The target is thioredoxin from Saganbacteria: MHNYQSTKGISDLSVALKSGRPVVVKLGADWCPPCRQMKPILTELKQELDGKAVILDLDIEKNRDLAKQFKVTLIPTTIFYDKSGKVKSVKVGFLSKQQIKRELGL

Our starting binder is a nanobody, numbered straight along its chain: DVQLQESGGGLVQAGGSLRLSCAASGSVNFFFSMGWWRQAPGKEREFVARIDFANSTKLADSVKGRFTISIDSAENTLALQMNRLKPEDTAVYYCFARSGNKYWGQGTQVTVSS

A model of the two together, with the target as the first chain:
Amino acid sequence: MHNYQSTKGISDLSVALKSGRPVVVKLGADWCPPCRQMKPILTELKQELDGKAVILDLDIEKNRDLAKQFKVTLIPTTIFYDKSGKVKSVKVGFLSKQQIKRELGL
Amino acid sequence: DVQLQESGGGLVQAGGSLRLSCAASGSVNFFFSMGWWRQAPGKEREFVARIDFANSTKLADSVKGRFTISIDSAENTLALQMNRLKPEDTAVYYCFARSGNKYWGQGTQVTVSS
Repeated sequence: MHNYQSTKGISDLSVALKSGRPVVVKLGADWCPPCRQMKPILTELKQELDGKAVILDLDIEKNRDLAKQFKVTLIPTTIFYDKSGKVKSVKVGFLSKQQIKRELGL
Repeated sequence: DVQLQESGGGLVQAGGSLRLSCAASGSVNFFFSMGWWRQAPGKEREFVARIDFANSTKLADSVKGRFTISIDSAENTLALQMNRLKPEDTAVYYCFARSGNKYWGQGTQVTVSS
């Protein structure tokens, strides 16, 4: 089924969900100030959690299928997947590094 | 295109409560801020409440302790719970949302009788 969908954002998520690691997906936009505030946090977390979790910072306008699946209207919205690829939680609004680590159980 | 639709306005006695809701319809845009403004006859539109997505809400001083702003995650709608209403709360209440643009609802009348 997924083999016939768009290859961009969905393909990246599909690969991440098979990694055996927890996955964090932030949906945002460059024109969104709190989304921009999260970018350096996610960049730092990508480095700190390399091999421990996968961090995806996705443009919501390029990932409307995810937006529809999770009924997203307010951004940023962050989706947390456990290491088995199941949705663990969905958080609306800005998240600090500490909040993201806490959600990951770190 | 995006349209914001308010509901829940009406006539209420002083001391009573109302709950306003705001839903977006049409082509879905994504917002980083949503809130409420109000306008009484002969006055400028004034700020009431906003959800700031740095995990805080902001309320005008005149409504603190009486009004609560929230998101109904099940319905994905903005809500304004208004308690201990006063005649001076009488106004048309407008939902607003921000993305790259500003969007306003058409407004819903709240009338508080003494």

Every structure and effect we'll see is a computed prediction, with no binding measurements behind it.

## Step 1: F30L

We begin in the binder's CDR1 loop, where Phe30 rests against the target's Ile60, Glu61, Ala67 and Ile75. In the F30L variant, the binder's predicted hold on the target is far weaker. No reliable bound arrangement emerges, so we have no new contacts to inspect. Leucine is still hydrophobic, which suggests that this patch needs the size or flatness of the ring too. The starting design remains the running best.

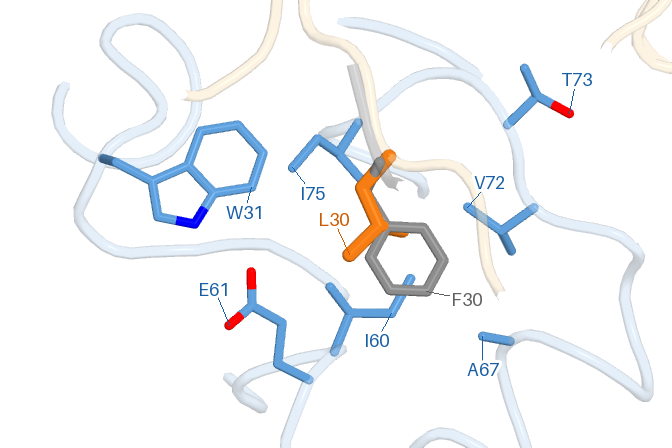
F30L, with the old side chain in gray, the new one in orange, and target residues including Ile60, Glu61, Ala67 and Ile75 in blue. In every panel, a dashed line is a polar contact in that particular model; the text goes by what most predictions agree on, which may be fewer bonds.

## Step 2: F30V+F32I+M34F+N55Y

Along with Phe30, we change Phe32, which lies against the target's Cys32, Pro33 and Pro34. Binder Met34 meets target Leu74, and Asn55 in CDR2 grazes target Val92. For binding to the target, this set is predicted to be detrimental, and we leave it behind. The binder's placement is uncertain. Trading two rings for short, branched side chains may leave gaps, but we can't single out one replacement.

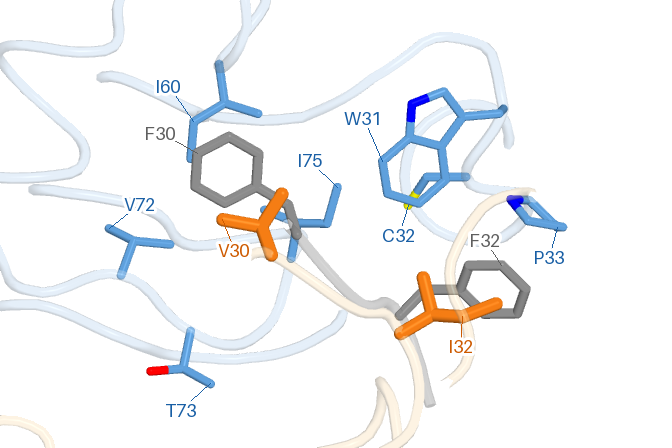
F30V and F32I near the target's Cys32, Pro33, Ile60 and Ile75.

## Step 3: F30Y+F32L+A54S+S99G

The same two rings change, now with CDR2's Ala54, which brushes target Phe94, and CDR3's Ser99, which leans on target Trp31. Swapped into the running best, these replacements severely impair modelled binding and are dropped. With no dependable complex to examine, contacts can't tell us which is responsible.

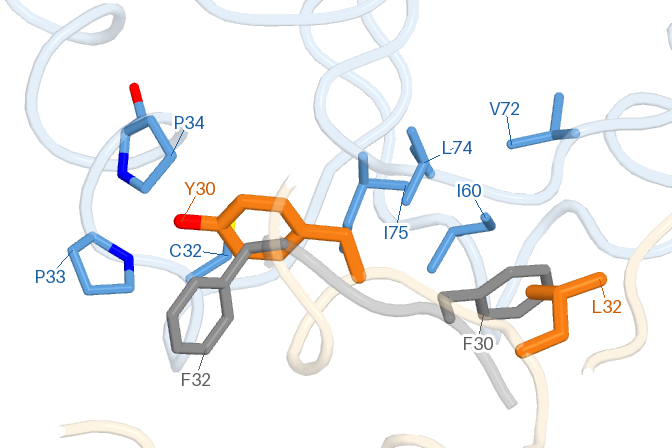
F30Y and F32L beside target Cys32, Pro33, Pro34, Ile60 and Ile75.

## Step 4: V28I+F32S+F53D

Binder Val28 just reaches target Arg64, and Phe32 covers the target's two adjacent prolines. Phe53, in CDR2, touches target Pro34 and shares a backbone hydrogen bond with target Phe94. The combination is expected to weaken binding greatly, so the running best stands. The new contacts are unresolved, but small polar side chains plausibly make poor partners for this nonpolar surface.

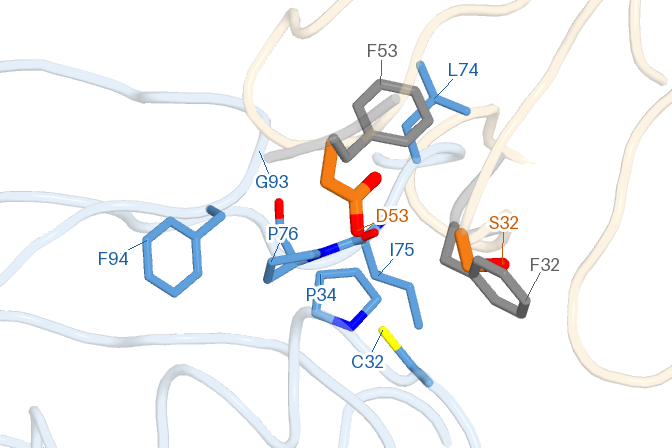
F32S and F53D laid onto the earlier pose, with target Cys32, Pro34 and Phe94.

## Step 5: F30N

We return to Phe30 alone, the ring against target Ile60 and Ile75. For predicted binding, F30N is very harmful, and we discard it. The binder finds no convincing position. Asparagine is smaller and polar, and burying its amide among hydrocarbon side chains would probably be costly.

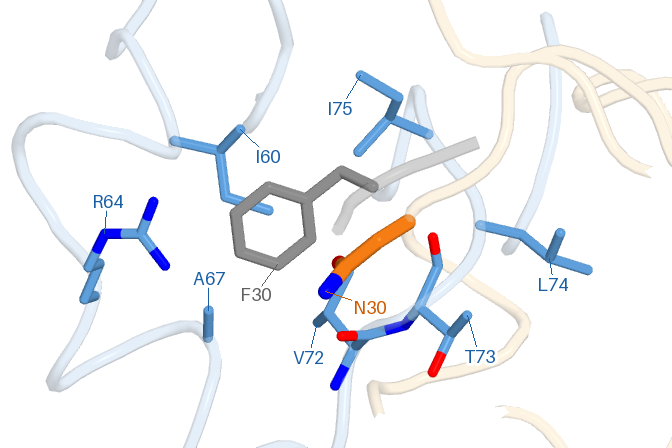
F30N superimposed on the earlier pose, among target Ile60, Ala67 and Ile75.

## Step 6: N29H+F32L+F53P+A54G

Binder Asn29 and Ala54 lightly touch target Thr73 and Phe94 respectively, while Phe32 and Phe53 both meet target Pro34. For this variant, we'd expect binding to be much weaker than the running best's, so we move on without it. We get no trustworthy geometry. Two rings are gone, and proline and glycine could also reshape CDR2.

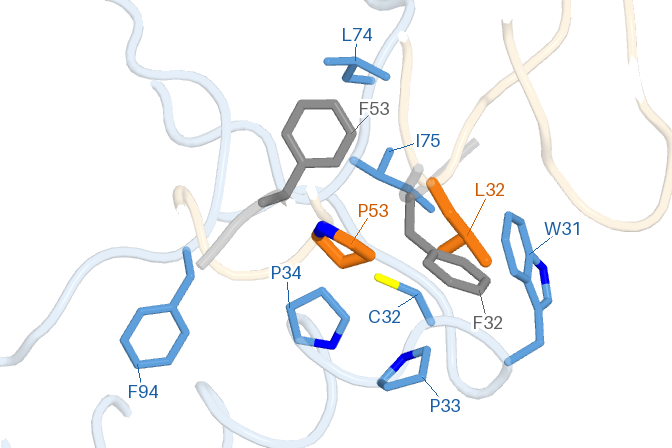
F32L and F53P with the target's Pro33, Pro34, Leu74 and Phe94.

## Step 7: N29D+F31Y+F32L+F53H

Asn29, Phe32 and Phe53 change again, joined by Phe31, which rests on target Thr73 and hydrogen bonds, backbone to backbone, with target Thr73 and Ile75. In this variant, the binder's computed hold is far weaker, and nothing carries forward. How it would sit is unclear, though altering both rings that meet target Pro34 may contribute.

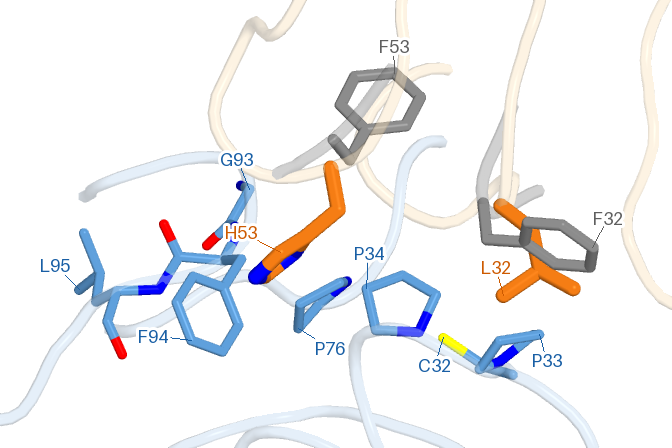
F32L and F53H laid onto the earlier pose, near target Cys32, Pro34 and Phe94.

## Step 8: F30N+N55T+S99L

Here each binding loop gets a replacement: at Phe30 by target Ile60, Asn55 by target Val92, and Ser99 by target Trp31. For binding, the trio is predicted to be highly detrimental, and we set it aside. No clear binding mode appears. F30N already did comparable damage alone, so we learn little about its companions.

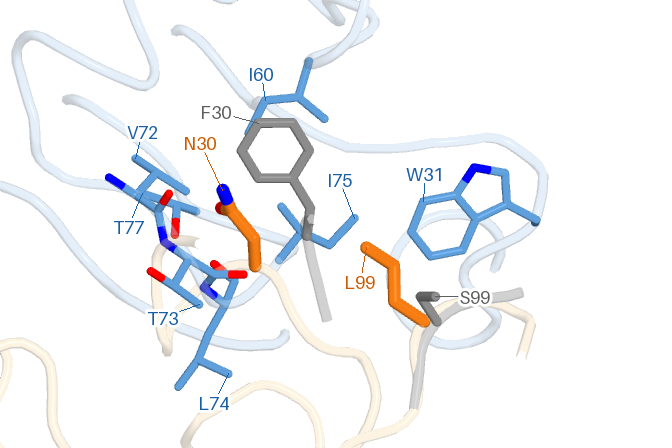
F30N and S99L overlaid on the earlier pose, with target Trp31, Ile60 and Ile75.

## Step 9: F30Q

Now glutamine takes the place of the ring that contacts target Ile60, Glu61, Ala67 and Ile75. Swapped into the running best, F30Q sharply impairs predicted binding and isn't kept. The interface is again undefined. Glutamine reaches farther than asparagine, but length apparently can't substitute for a broad nonpolar face.

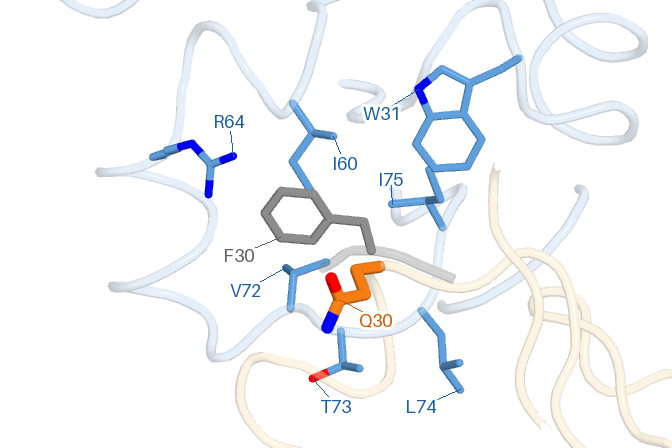
F30Q placed on the earlier pose, beside target Ile60, Arg64 and Ile75.

## Step 10: F32L

This step isolates binder Phe32, the ring over target Cys32, Pro33 and Pro34. F32L is expected to weaken binding greatly, so phenylalanine stays. We can't place the leucine with confidence, but aromatic faces stack well on proline rings, and that may be what is lost. This replacement could by itself account for steps 3, 6 and 7.

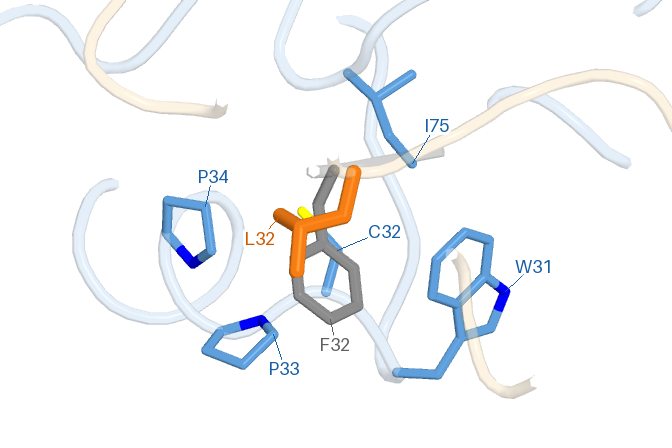
F32L next to the target's Trp31, Cys32, Pro33 and Pro34.

## Step 11: N29S+F30Y+F32L+S99G

We repeat step 3's replacements at Phe30, Phe32 and Ser99, this time also changing Asn29, which skims target Thr73. For modelled binding, the set is harmful, and we keep the starting design. The drop is less severe than with F32L alone, but without a credible complex we can't say why.

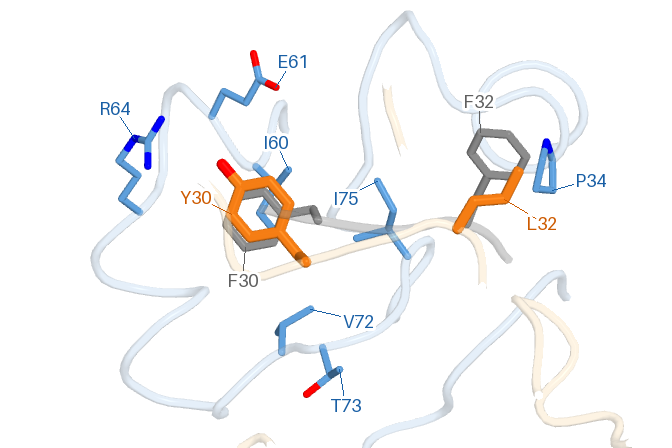
F30Y and F32L among target Pro34, Ile60, Glu61 and Ile75.

## Step 12: F30L+F32Y+S99F

These binder positions face the target's Ile60 patch, its proline pair and its Trp31, respectively. For this variant, we'd expect binding far weaker than the running best's, and we pass it over. Its contacts can't be assigned. F30L was very damaging alone, so this is no separate verdict on F32Y or S99F.

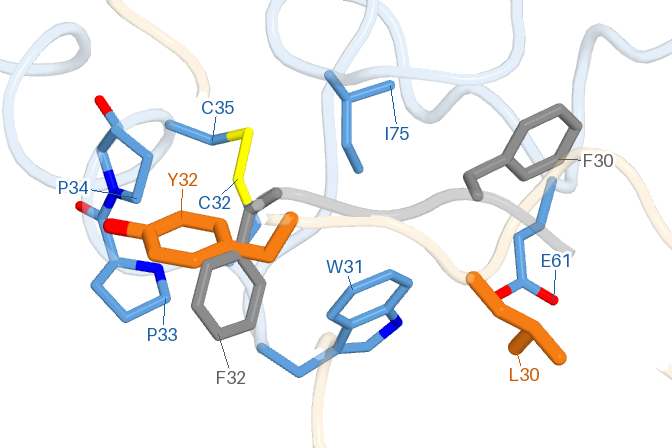
F30L and F32Y laid onto the earlier pose, with target Trp31, Pro33, Pro34 and Glu61.

## Step 13: F30H+F53Y+S99V

Phe30 changes together with Phe53, which touches target Pro34, and Ser99, which touches target Trp31. The binder's predicted hold is much weaker, and the running best is unchanged. The docking is uncertain. Histidine's smaller, more polar ring may suit the target's isoleucines poorly, although the other replacements could share the blame.

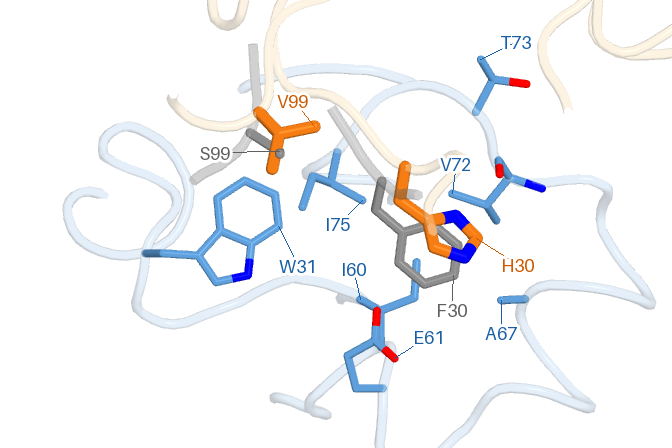
F30H and S99V near the target's Trp31, Ile60, Glu61 and Ile75.

## Step 14: F30T

Threonine now replaces Phe30 against target Ile60, Ala67 and their neighbors. For binding, F30T is computed to be strongly detrimental, and we drop it. No well-defined complex results. Like leucine, asparagine and glutamine, threonine probably can't cover the surface that the ring spans.

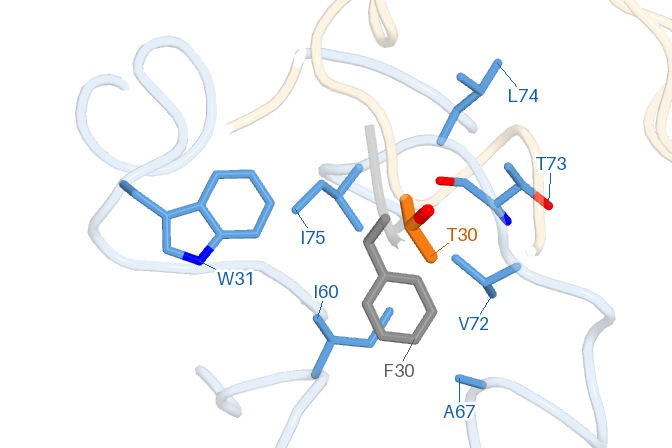
F30T superimposed on the earlier pose, beside target Ile60, Ala67 and Ile75.

## Step 15: F32D+N55S+G100I

Binder Phe32 covers the target's prolines, while Asn55 and CDR3's Gly100 make only glancing contact with target Val92 and Trp31, respectively. Swapped into the running best, these replacements badly impair predicted binding, so none survives. We have no reliable structure, but a charged aspartate on that nonpolar surface is a reasonable suspect.

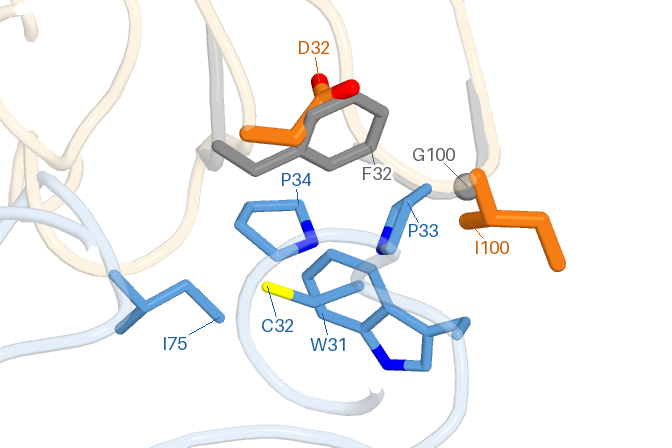
F32D and G100I overlaid on the earlier pose, with target Trp31, Cys32, Pro33 and Pro34.

## Step 16: G100R

Gly100, with no side chain, scarcely reaches target Trp31, and here it becomes arginine. G100R is expected to improve binding, and this variant becomes the running best.

Arg100 lies against target Trp31 and forms a salt bridge with target Glu61. Elsewhere, binder Phe31 loses its packing against target Thr73 but keeps its backbone hydrogen bonds. Because this is a single replacement, we can give it the credit. Arginine likely suits the spot because its long side chain can cover the tryptophan while delivering a positive charge to the glutamate.

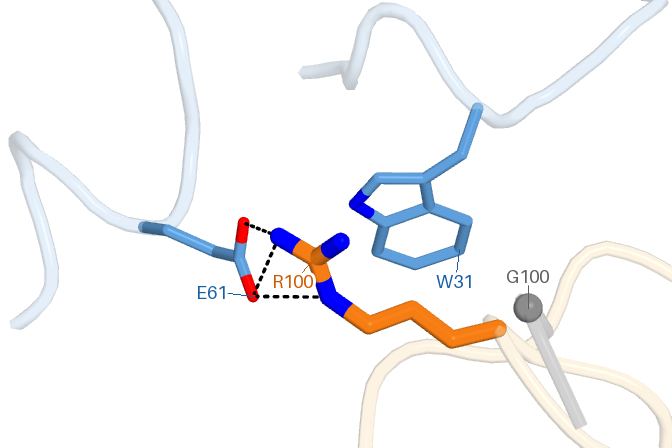
G100R with the target's Trp31 and Glu61.

## Step 17: V28N+F30Y+F31L+S99G

In the design carrying Arg100, Val28 has no consistent target contact. Phe30 occupies the target's Ile60 patch, Phe31 pairs with the backbone of target Thr73 and Ile75, and Ser99 leans on target Trp31. For this variant, we'd expect binding to be stronger than the running best's, and all four replacements carry forward.

Asn28 rests against target Arg64 and hydrogen bonds to it. Tyr30 keeps the old ring's partners, and Leu31 preserves the backbone bonds while nestling against target Thr73 and Leu74. Gly99 only brushes target Trp31. Elsewhere, binder Phe53 shifts from target Pro34 to Leu74, binder Met34 leaves that leucine, and framework Ser73 picks up target Val92.

The new polar contact and rearranged packing may both help, but we can't divide the credit. Notice that F30Y and S99G also appeared in steps 3 and 11, where F32L may have masked their effects.

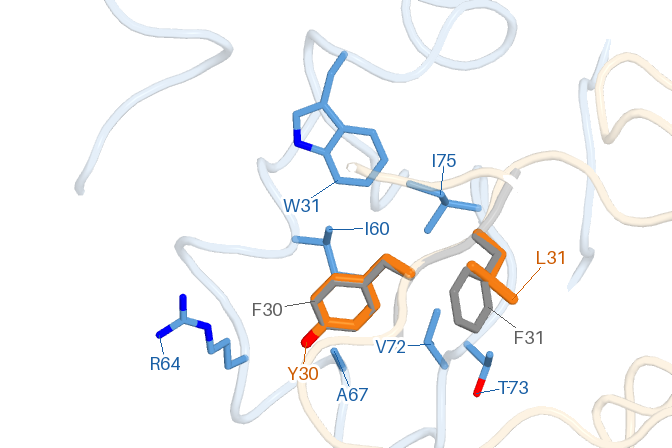
F30Y and F31L among the target's Ile60, Ala67, Thr73 and Ile75.

## Step 18: N29F+F32Y+F53L

Binder Asn29 grazes target Thr73, and Phe32 now spans target Trp31, Cys32, Pro33 and Pro34. Phe53 sits on target Leu74 and bonds through its backbone to target Phe94. For predicted binding, this combination is beneficial, and it becomes the running best.

Phe29 presses against target Thr73, and Tyr32 retains the same partners. Leu53 reaches both Leu74 and Ile75 on the target, with its backbone bond intact. There are losses too: the hydrogen bonds from Asn28 to target Arg64 and from framework Asn76 to the backbone of target Lys71, and Leu31's packing against target Thr73. The added nonpolar contact plausibly outweighs them, though no replacement is tested alone.

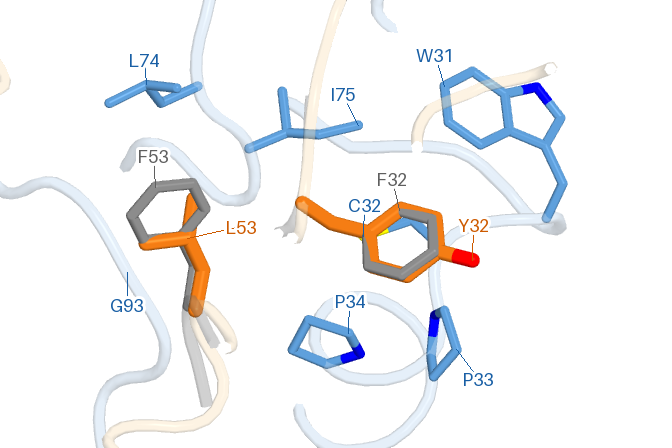
F53L and F32Y beside target Trp31, Pro33, Pro34, Leu74 and Ile75.

## Step 19: N28S+A54Y+N55G+S56N

Binder Asn28 now only skims target Arg64 and Lys68. In CDR2, Ala54 lightly touches target Pro34, Gln37 and Phe94, Asn55 hydrogen bonds to the backbone of target Phe94, and Ser56 has no lasting target contact. In this variant, the binder's predicted hold is weaker, so the running best stays.

Tyr54 gains packing against target Pro33, Pro34 and Gln37, but Gly55 loses contact with the target. Ser28 merely grazes target Arg64, and Asn56 finds no steady partner. The lost hydrogen bond, or a floppier loop, may cost more than the tyrosine adds.

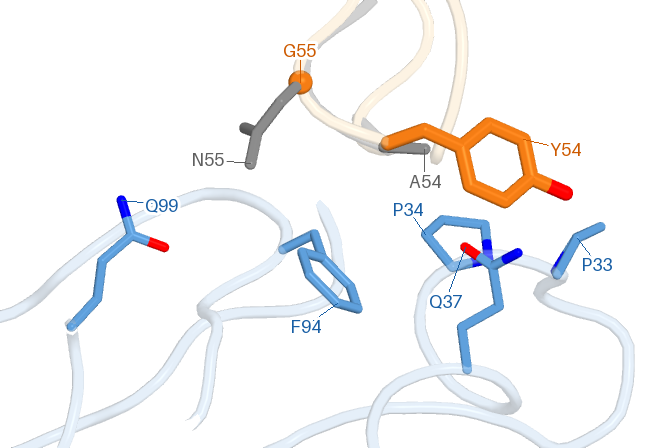
A54Y and N55G near the target's Pro33, Pro34, Gln37 and Phe94.

## What this target wants

The overall best is the design from step 18, carrying V28N+N29F+F30Y+F31L+F32Y+F53L+S99G+G100R. It is predicted to bind far better than the start, with a confidently modelled interface.

Here is its sequence: DVQLQESGGGLVQAGGSLRLSCAASGSNFYLYSMGWWRQAPGKEREFVARIDLANSTKLADSVKGRFTISIDSAENTLALQMNRLKPEDTAVYYCFARGRNKYWGQGTQVTVSS

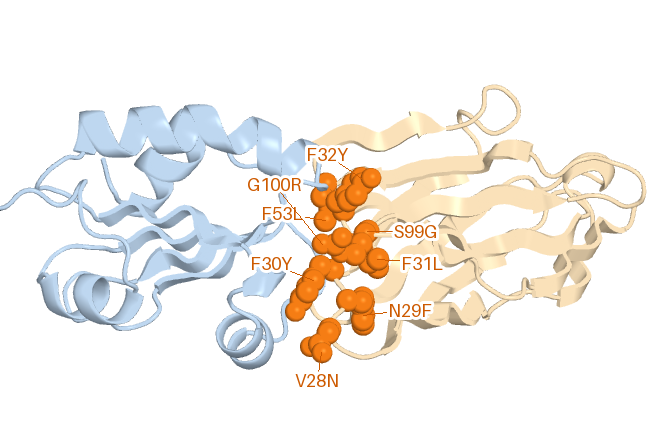
The whole final complex, with the target in pale blue, the binder in pale orange, and side chains that differ from the start as orange spheres.

Above all, the predictions favor phenylalanine or tyrosine at two CDR1 positions: 30, against target Ile60, Glu61, Ala67 and Ile75, and 32, over the target stretch from Trp31 to Pro34. In CDR3 they favor arginine at 100, which engages both target Trp31 and Glu61.

Binder positions 31 and 53 supply backbone hydrogen bonds, and both accept leucine in the combinations we kept. Around this core, Phe29 and framework Asn76 meet target Thr73, Asn55 bonds to the backbone of target Phe94, and framework Ile71 and Ser73 touch target Leu74 and Val92, respectively.

The predictions argue against smaller side chains at binder positions 30 and 32, even hydrophobic leucine, and more tentatively against giving up Asn55's hydrogen bond. The designs they favor keep the two rings and the backbone pairing, then add contacts around them.